Biochemist: A tryptophan stands out on a helix of our target, the plasmid stabilization system protein ParE from Verrucomicrobiae, with hydrophobic and charged side chains around it. The binder is a nanobody, and both chains are numbered sequentially.

The target is: MPAKIYPAARERILEVWDYTEKKWGEQQADAYVRELVSEIETVSAQRHRWRPVLDEALKGVYFFRHRHHYVFFRELTKRRLGVISVLHEKMDLPARLREDAGRE

The starting nanobody is: EVQLVESGGGLVQPGGSLTLSCAASGSINSKYVMAWYRQAPGKKRELVAEIFNTILATYMDSVKGRFTISRDNAKNSVYLQMNSLRAEDTAVYYCAARNRYSDDLTPDHWGQGTLVTVSS

Predicted complex (target, then binder):
Amino acid sequence: MPAKIYPAARERILEVWDYTEKKWGEQQADAYVRELVSEIETVSAQRHRWRPVLDEALKGVYFFRHRHHYVFFRELTKRRLGVISVLHEKMDLPARLREDAGRE
Amino acid sequence: EVQLVESGGGLVQPGGSLTLSCAASGSINSKYVMAWYRQAPGKKRELVAEIFNTILATYMDSVKGRFTISRDNAKNSVYLQMNSLRAEDTAVYYCAARNRYSDDLTPDHWGQGTLVTVSS
Repeated sequence: MPAKIYPAARERILEVWDYTEKKWGEQQADAYVRELVSEIETVSAQRHRWRPVLDEALKGVYFFRHRHHYVFFRELTKRRLGVISVLHEKMDLPARLREDAGRE
Repeated sequence: EVQLVESGGGLVQPGGSLTLSCAASGSINSKYVMAWYRQAPGKKRELVAEIFNTILATYMDSVKGRFTISRDNAKNSVYLQMNSLRAEDTAVYYCAARNRYSDDLTPDHWGQGTLVTVSS
């Protein structure tokens, strides 16, 4: 089942595309985003990779790492994820995640 | 300047399938959000589907699981695969494009439309 990409996460993924395109061109940006979305689908079946976010306000939110990005998500059904955000490892993760989670 | 031309509309029976195509005359890339809108007689034009790059797409609730938007940047084209068609899908379908960086969600470019009629 394809993951649901919430509006805030979509904006974050497009920001990743923009940064990658600026540095390495459109072809590389398309490839990276395709790889990221494919990894989300792989991880939906690999619960051992799910790491819980340790914030009471974000109970039920999990994450995994793909290269230099963290993907934050909730479980919607047994095989479907709801992706809340995608944040670069150097961002203020708690602040940005709370912001994105408020826009589900 | 981007110009959009739809094709593939026609008459189809309920439960049938149809593929709409949208050819762009200018280069489209992932900074353009491509979309299909439709307008049924006596109704307001409504967003059916959007595609933000070759991967990320959103759909109106009534078409989820039945319609698929796709995009081929090499062919400068956008498609709408319509399956399990219903009478309520009867409308003129429009291809549209908007700049992803603009705060205005109104499309910058529109096609002329292609008529889809779902009838027994």

How do they meet?

Structural biologist: Every structure and outcome here is a model's prediction, and none comes from an experiment. That tryptophan, W17, touches binder S30 in CDR1. Binder F52, I55 and L56 in CDR2 cover a patch that includes target I13, L14 and V37, while binder R100 and Y101 in CDR3 reach target D18.

Biochemist: The first variant has F52->D, T54->E and I55->Q in CDR2. F52 rests on target R10 and L14, T54 grazes target R34, and I55 lies against target R34 and V37. What happens?

Structural biologist: It comes out behind in the prediction, with no reliable placement on the target. Acids might seem suited to those arginines, but losing two hydrophobic side chains probably costs more than the charges return.

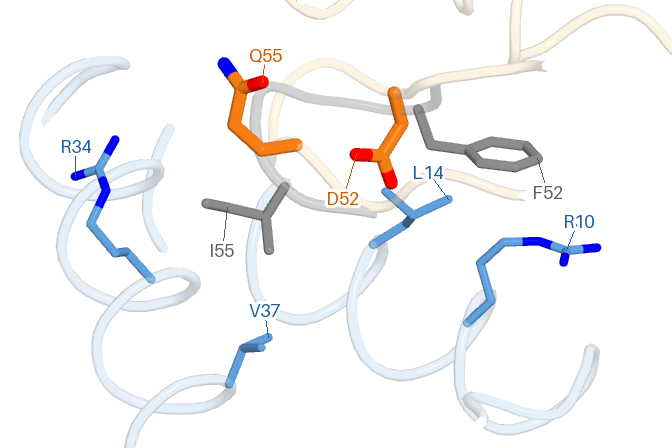
Binder I55->Q and F52->D are laid onto the earlier pose, old side chains gray and new ones orange, with target R10, L14, R34 and V37 in blue. Each close-up shows one of several predicted models, with close polar atoms joined by dashes; the text follows the consensus of the predictions, so the two can differ.

Biochemist: What about binder S30->Y, beside target W17, with I55->L, against target R34 and V37?

Structural biologist: The pair is predicted to diminish binding, and the pose is uncertain. Tyrosine may crowd the site, or leucine's different branching may fit less well, but the effects cannot be separated.

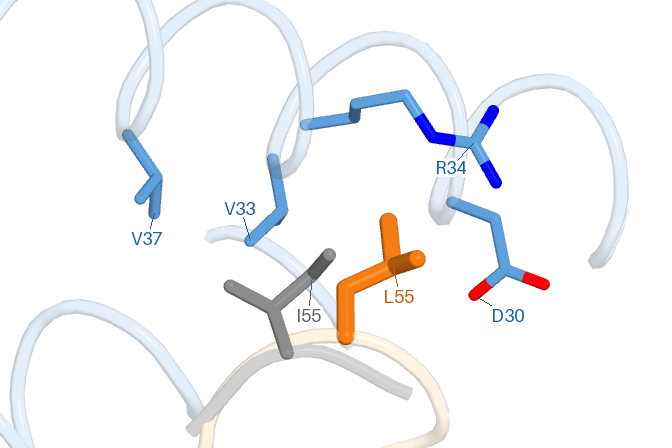
Binder I55->L is shown with target D30, V33, R34 and V37.

Biochemist: Next are binder V33->F in CDR1, N53->R in CDR2 and S102->R in CDR3. N53 only brushes target L14, W17 and V33, and the other two have no lasting contact.

Structural biologist: This variant comes out far ahead in the prediction and becomes the incumbent, the design that further substitutions build on. Binder R53 lies against target W17 and forms salt bridges with target E26 and D30. Binder F33 takes over from F52 on target R10, F52 gains target W17, and binder E50 pairs with R10. Binder R102 finds no steady partner.

Arginine plausibly suits position 53 because it can run along an aromatic ring and still deliver its charge to the acids, though the gain belongs to the three substitutions together.

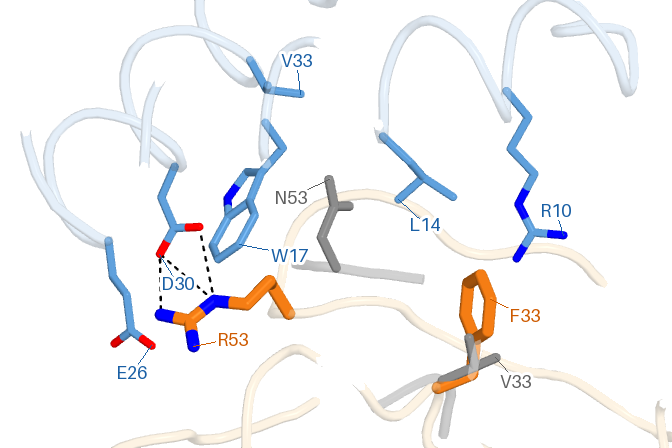
Binder N53->R and V33->F appear with target R10, L14, W17, E26, D30 and V33.

Biochemist: Then how does R53->H fare, changing only that partner of target W17, E26 and D30?

Structural biologist: Predicted binding is greatly diminished, and no dependable pose emerges. Histidine is shorter and mostly neutral, so it probably cannot replace the salt bridges.

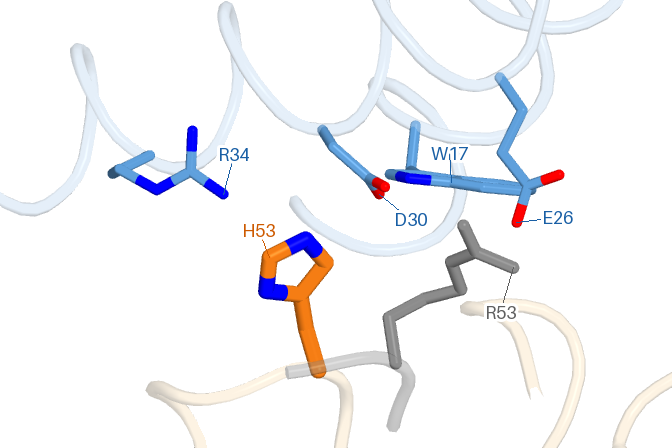
Binder R53->H is shown near target W17, E26, D30 and R34.

Biochemist: Binder T58 in CDR2 just skims target R10. What does T58->I do?

Structural biologist: It comes out about level in the prediction, so the incumbent stays. Binder I58 settles against R10, I55 gains target D30, and framework D61 and K64 reach target K4 and the P2 backbone, respectively. These added contacts bring no clear benefit.

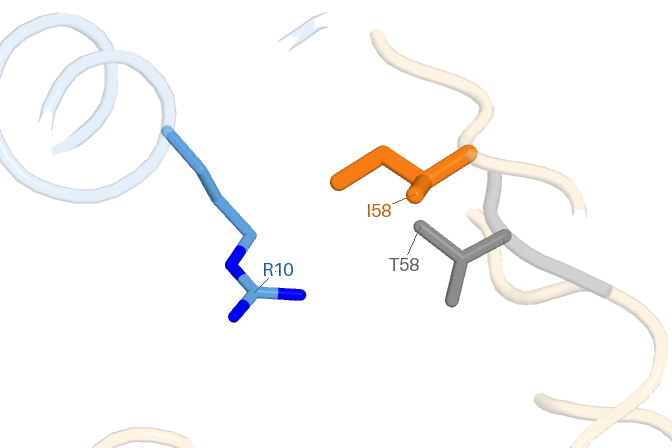
Binder T58->I is drawn beside target R10.

Biochemist: And L56->Q, T58->Y and R100->K? Binder L56 and R100 both touch target L14, R100 also pairs with target D18, and T58 skims target R10.

Structural biologist: That variant falls far behind in the prediction and lacks a trustworthy pose. Glutamine puts a polar group by a hydrophobic patch, tyrosine adds bulk, and lysine keeps the charge without arginine's flat tip. Any of these could contribute.

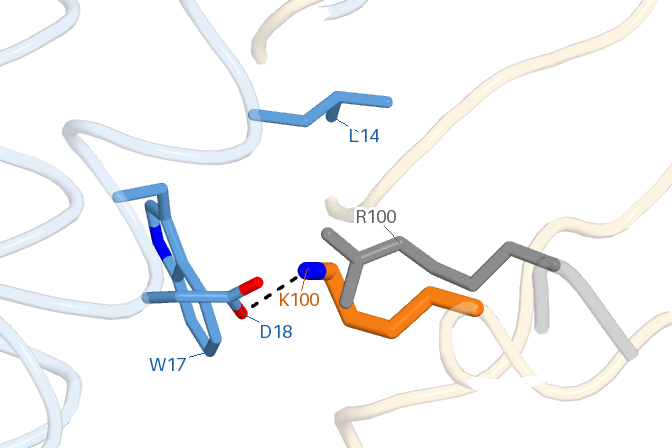
Binder R100->K appears with target L14, W17 and D18.

Biochemist: Another combines F33->D, L56->W and Y101->W. Binder F33 rests on target R10, L56 on target L14, and Y101 now only grazes target D18.

Structural biologist: It is predicted to diminish binding sharply, leaving the placement unresolved. The tryptophans may be too large, or aspartate may sit badly near binder E50, but there are no reliable contacts to decide it.

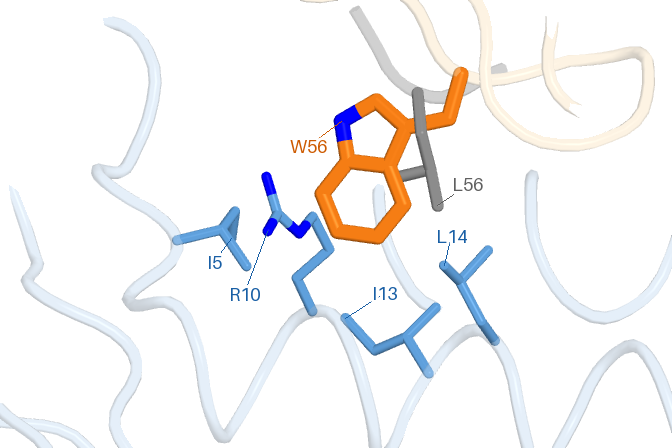
Binder L56->W is shown among target I5, R10, I13 and L14.

Biochemist: Suppose T58->I, at the edge of target R10, comes with T106->S, at a CDR3 position without steady target contact.

Structural biologist: Together they are predicted to boost binding, and both enter the incumbent. Binder I58 touches target I5 as well as R10, plausibly extending the hydrophobic contact. Binder K31 replaces S30 against target W17, I55 gains target D30, and D61 pairs with target K4. Since T58->I alone is level, S106 may help indirectly, although it never appears alone.

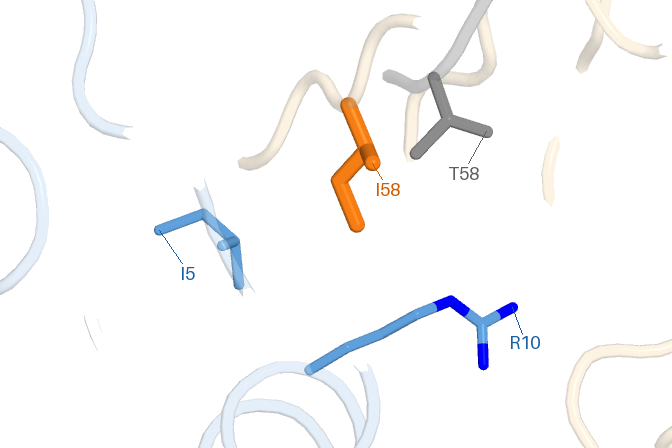
Binder T58->I is drawn with target I5 and R10.

Biochemist: Binder E50 in CDR2 forms a salt bridge with target R10. What about E50->D?

Structural biologist: It comes out behind in the prediction. The bridge survives, and binder L56 gains contact with target L14 and a hydrogen bond from its backbone to R10. However, binder I55 loses target D30, and D61 loses target K4. The shorter acid may hold its partner at the expense of the fit elsewhere.

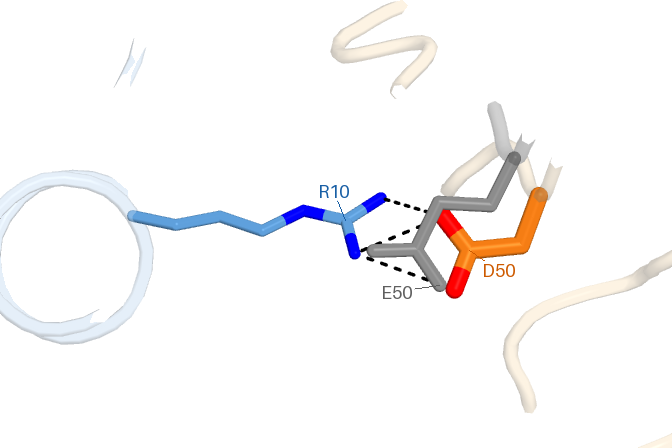
Binder E50->D is shown beside target R10.

Biochemist: R53->Y puts an aromatic ring where the binder's arginine meets target W17, E26 and D30. How does it compare?

Structural biologist: The prediction puts it far behind. Tyrosine touches all three, but the salt bridges vanish and the pose shifts, separating binder K31 from W17 and binder D61 from target K4. Filling the space apparently does not replace the positive charge.

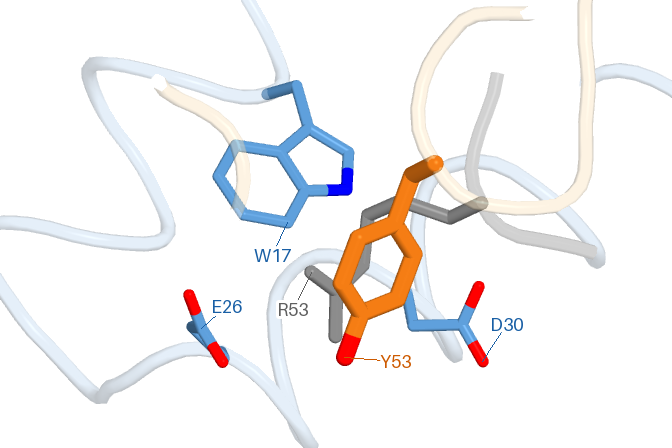
Binder R53->Y appears with target W17, E26 and D30.

Biochemist: Take F33->I with I58->H. Binder F33 lies on target R10 and L14, and I58 on target I5 and R10.

Structural biologist: Predicted binding is essentially unchanged, and neither is kept. Binder I33 only brushes L14, while H58 lies against R10 and hydrogen-bonds to it. Binder R98 also no longer holds its positive charge close to R10. Polar gains may offset the lost packing.

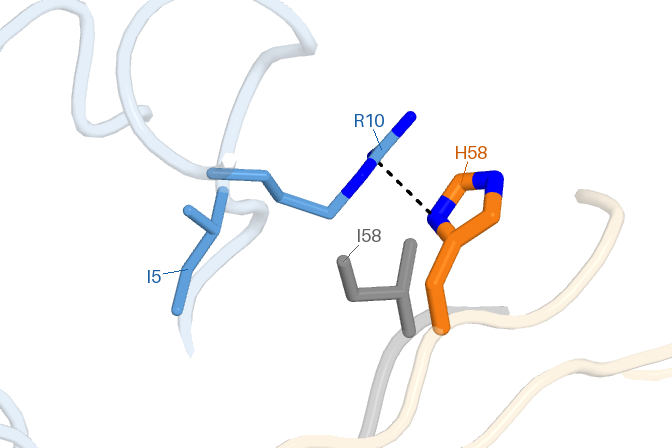
Binder I58->H is shown with target I5 and R10.

Biochemist: What does F52->L do, where the binder's ring contacts target L14 and W17?

Structural biologist: It is predicted to diminish binding greatly, with no convincing pose. Leucine is hydrophobic too, which suggests that this position needs the ring's size and flat face.

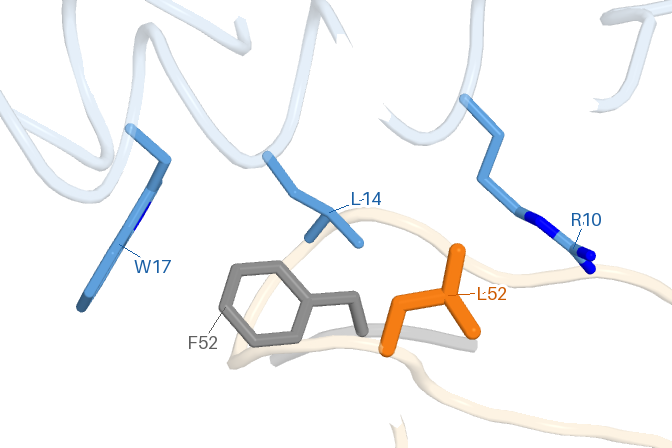
Binder F52->L is drawn with target R10, L14 and W17.

Biochemist: Binder P107 in CDR3 has no lasting target contact. What follows from P107->A?

Structural biologist: It comes out ahead in the prediction and joins the incumbent. Alanine has no steady contact either, but the backbone of binder R100 gains a hydrogen bond to target R10. Removing proline's constraint may let the loop adjust.

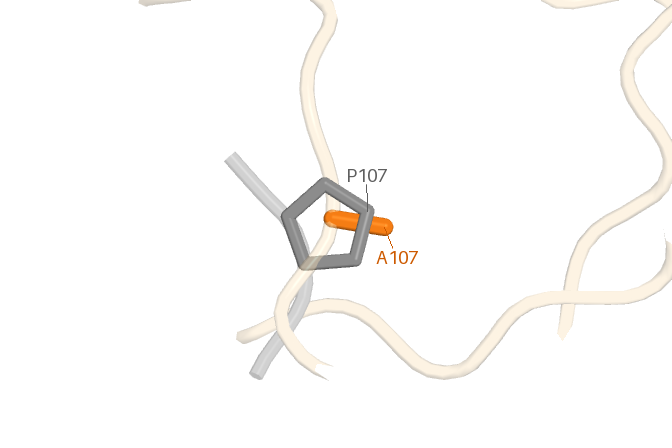
Binder P107->A is shown with no target residue close enough to draw.

Biochemist: On this incumbent, binder R53 still meets target W17, E26 and D30. How does R53->Y fare here?

Structural biologist: Again it lands far behind in the prediction, this time without a credible pose. The altered CDR3 does not seem to compensate for the missing charge.

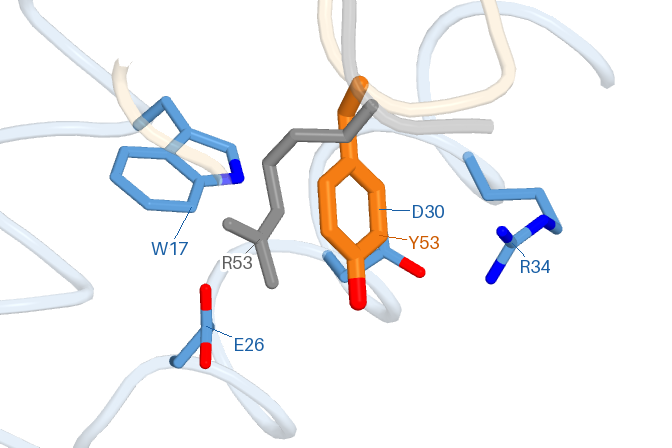
Binder R53->Y appears near target W17, E26, D30 and R34.

Biochemist: Consider S30->Y, K31->W and R100->I. Binder S30 grazes target E26, K31 rests on target W17, and R100 engages target R10, L14 and D18.

Structural biologist: The set is predicted to diminish binding substantially. Binder Y30 gains packing against W17 and E26, but W31 only brushes D18, and I100 scarcely reaches R10 and L14. Losing the salt bridge and backbone hydrogen bond at position 100 is a plausible cause, though the CDR1 substitutions may share the blame.

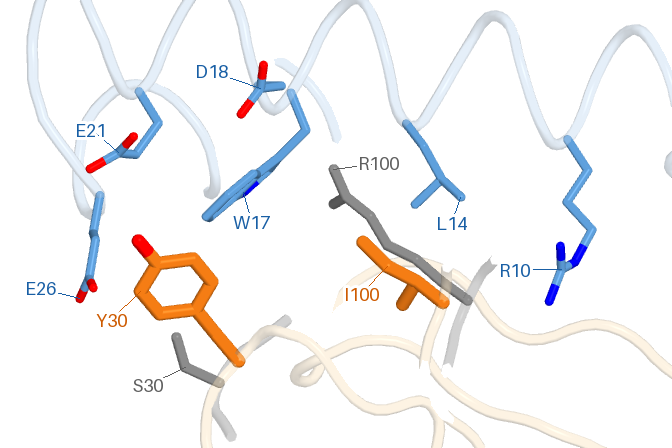
Binder R100->I and S30->Y are shown with target R10, L14, W17, D18, E21 and E26.

Biochemist: What about E50->G, R98->N and R100->E? Binder E50 pairs with target R10, R98 in CDR3 puts a like charge near it, and R100 contacts target R10, L14 and D18.

Structural biologist: This variant comes out far behind in the prediction. None of the new residues holds a steady contact, and the pose shifts: binder F33 leaves target R10 and L14, F52 trades target W17 for R10, and R53 picks up target L14 and D18. Any relief of repulsion at R10 is probably outweighed by removing salt bridges and bringing an acid toward D18.

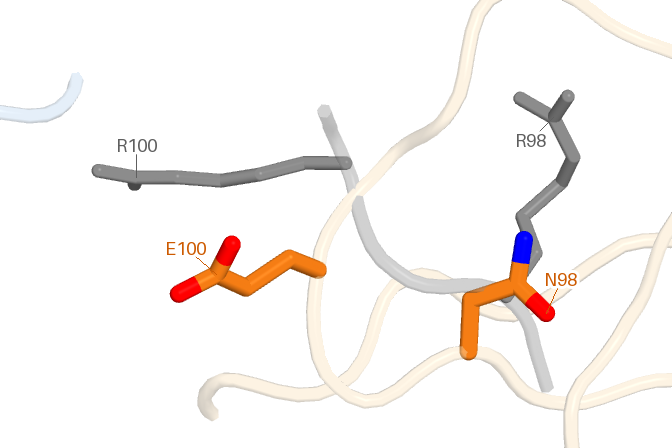
Binder R100->E and R98->N are shown with the old binder laid onto the new pose and no target residue close enough to draw.

Biochemist: Which design is best overall?

Structural biologist: The incumbent carrying V33->F, N53->R, T58->I, S102->R, T106->S and P107->A. It comes out far ahead of the start in the prediction, with a confidently modelled interface.

Its sequence is: EVQLVESGGGLVQPGGSLTLSCAASGSINSKYFMAWYRQAPGKKRELVAEIFRTILAIYMDSVKGRFTISRDNAKNSVYLQMNSLRAEDTAVYYCAARNRYRDDLSADHWGQGTLVTVSS

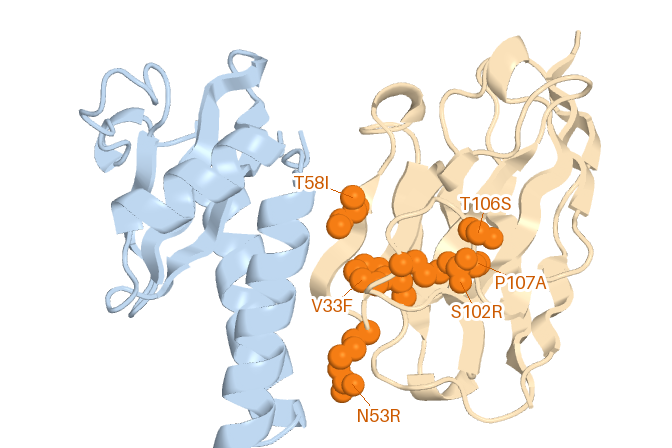
The whole final complex shows the target in pale blue and the binder in pale orange, with side chains that differ from the start as orange spheres.

Biochemist: So what does this target want from a binder?

Structural biologist: The predictions most clearly favor arginine at binder position 53, spanning target W17, E26 and D30, and phenylalanine at 52, against target L14 and W17. They also prefer glutamate to aspartate at 50, opposite target R10, and alanine to proline at 107, away from the interface.

With less certainty, because the substitutions come in groups, they favor arginine at binder position 100 for target D18 and medium-sized hydrophobic side chains at 55 and 56. Binder positions 33 and 58 allow some choice, with phenylalanine and isoleucine about equal to isoleucine and histidine. Avoid removing the charge at 53, shrinking the ring at 52, making the hydrophobic stretch of CDR2 broadly polar, or facing target D18 with an acid.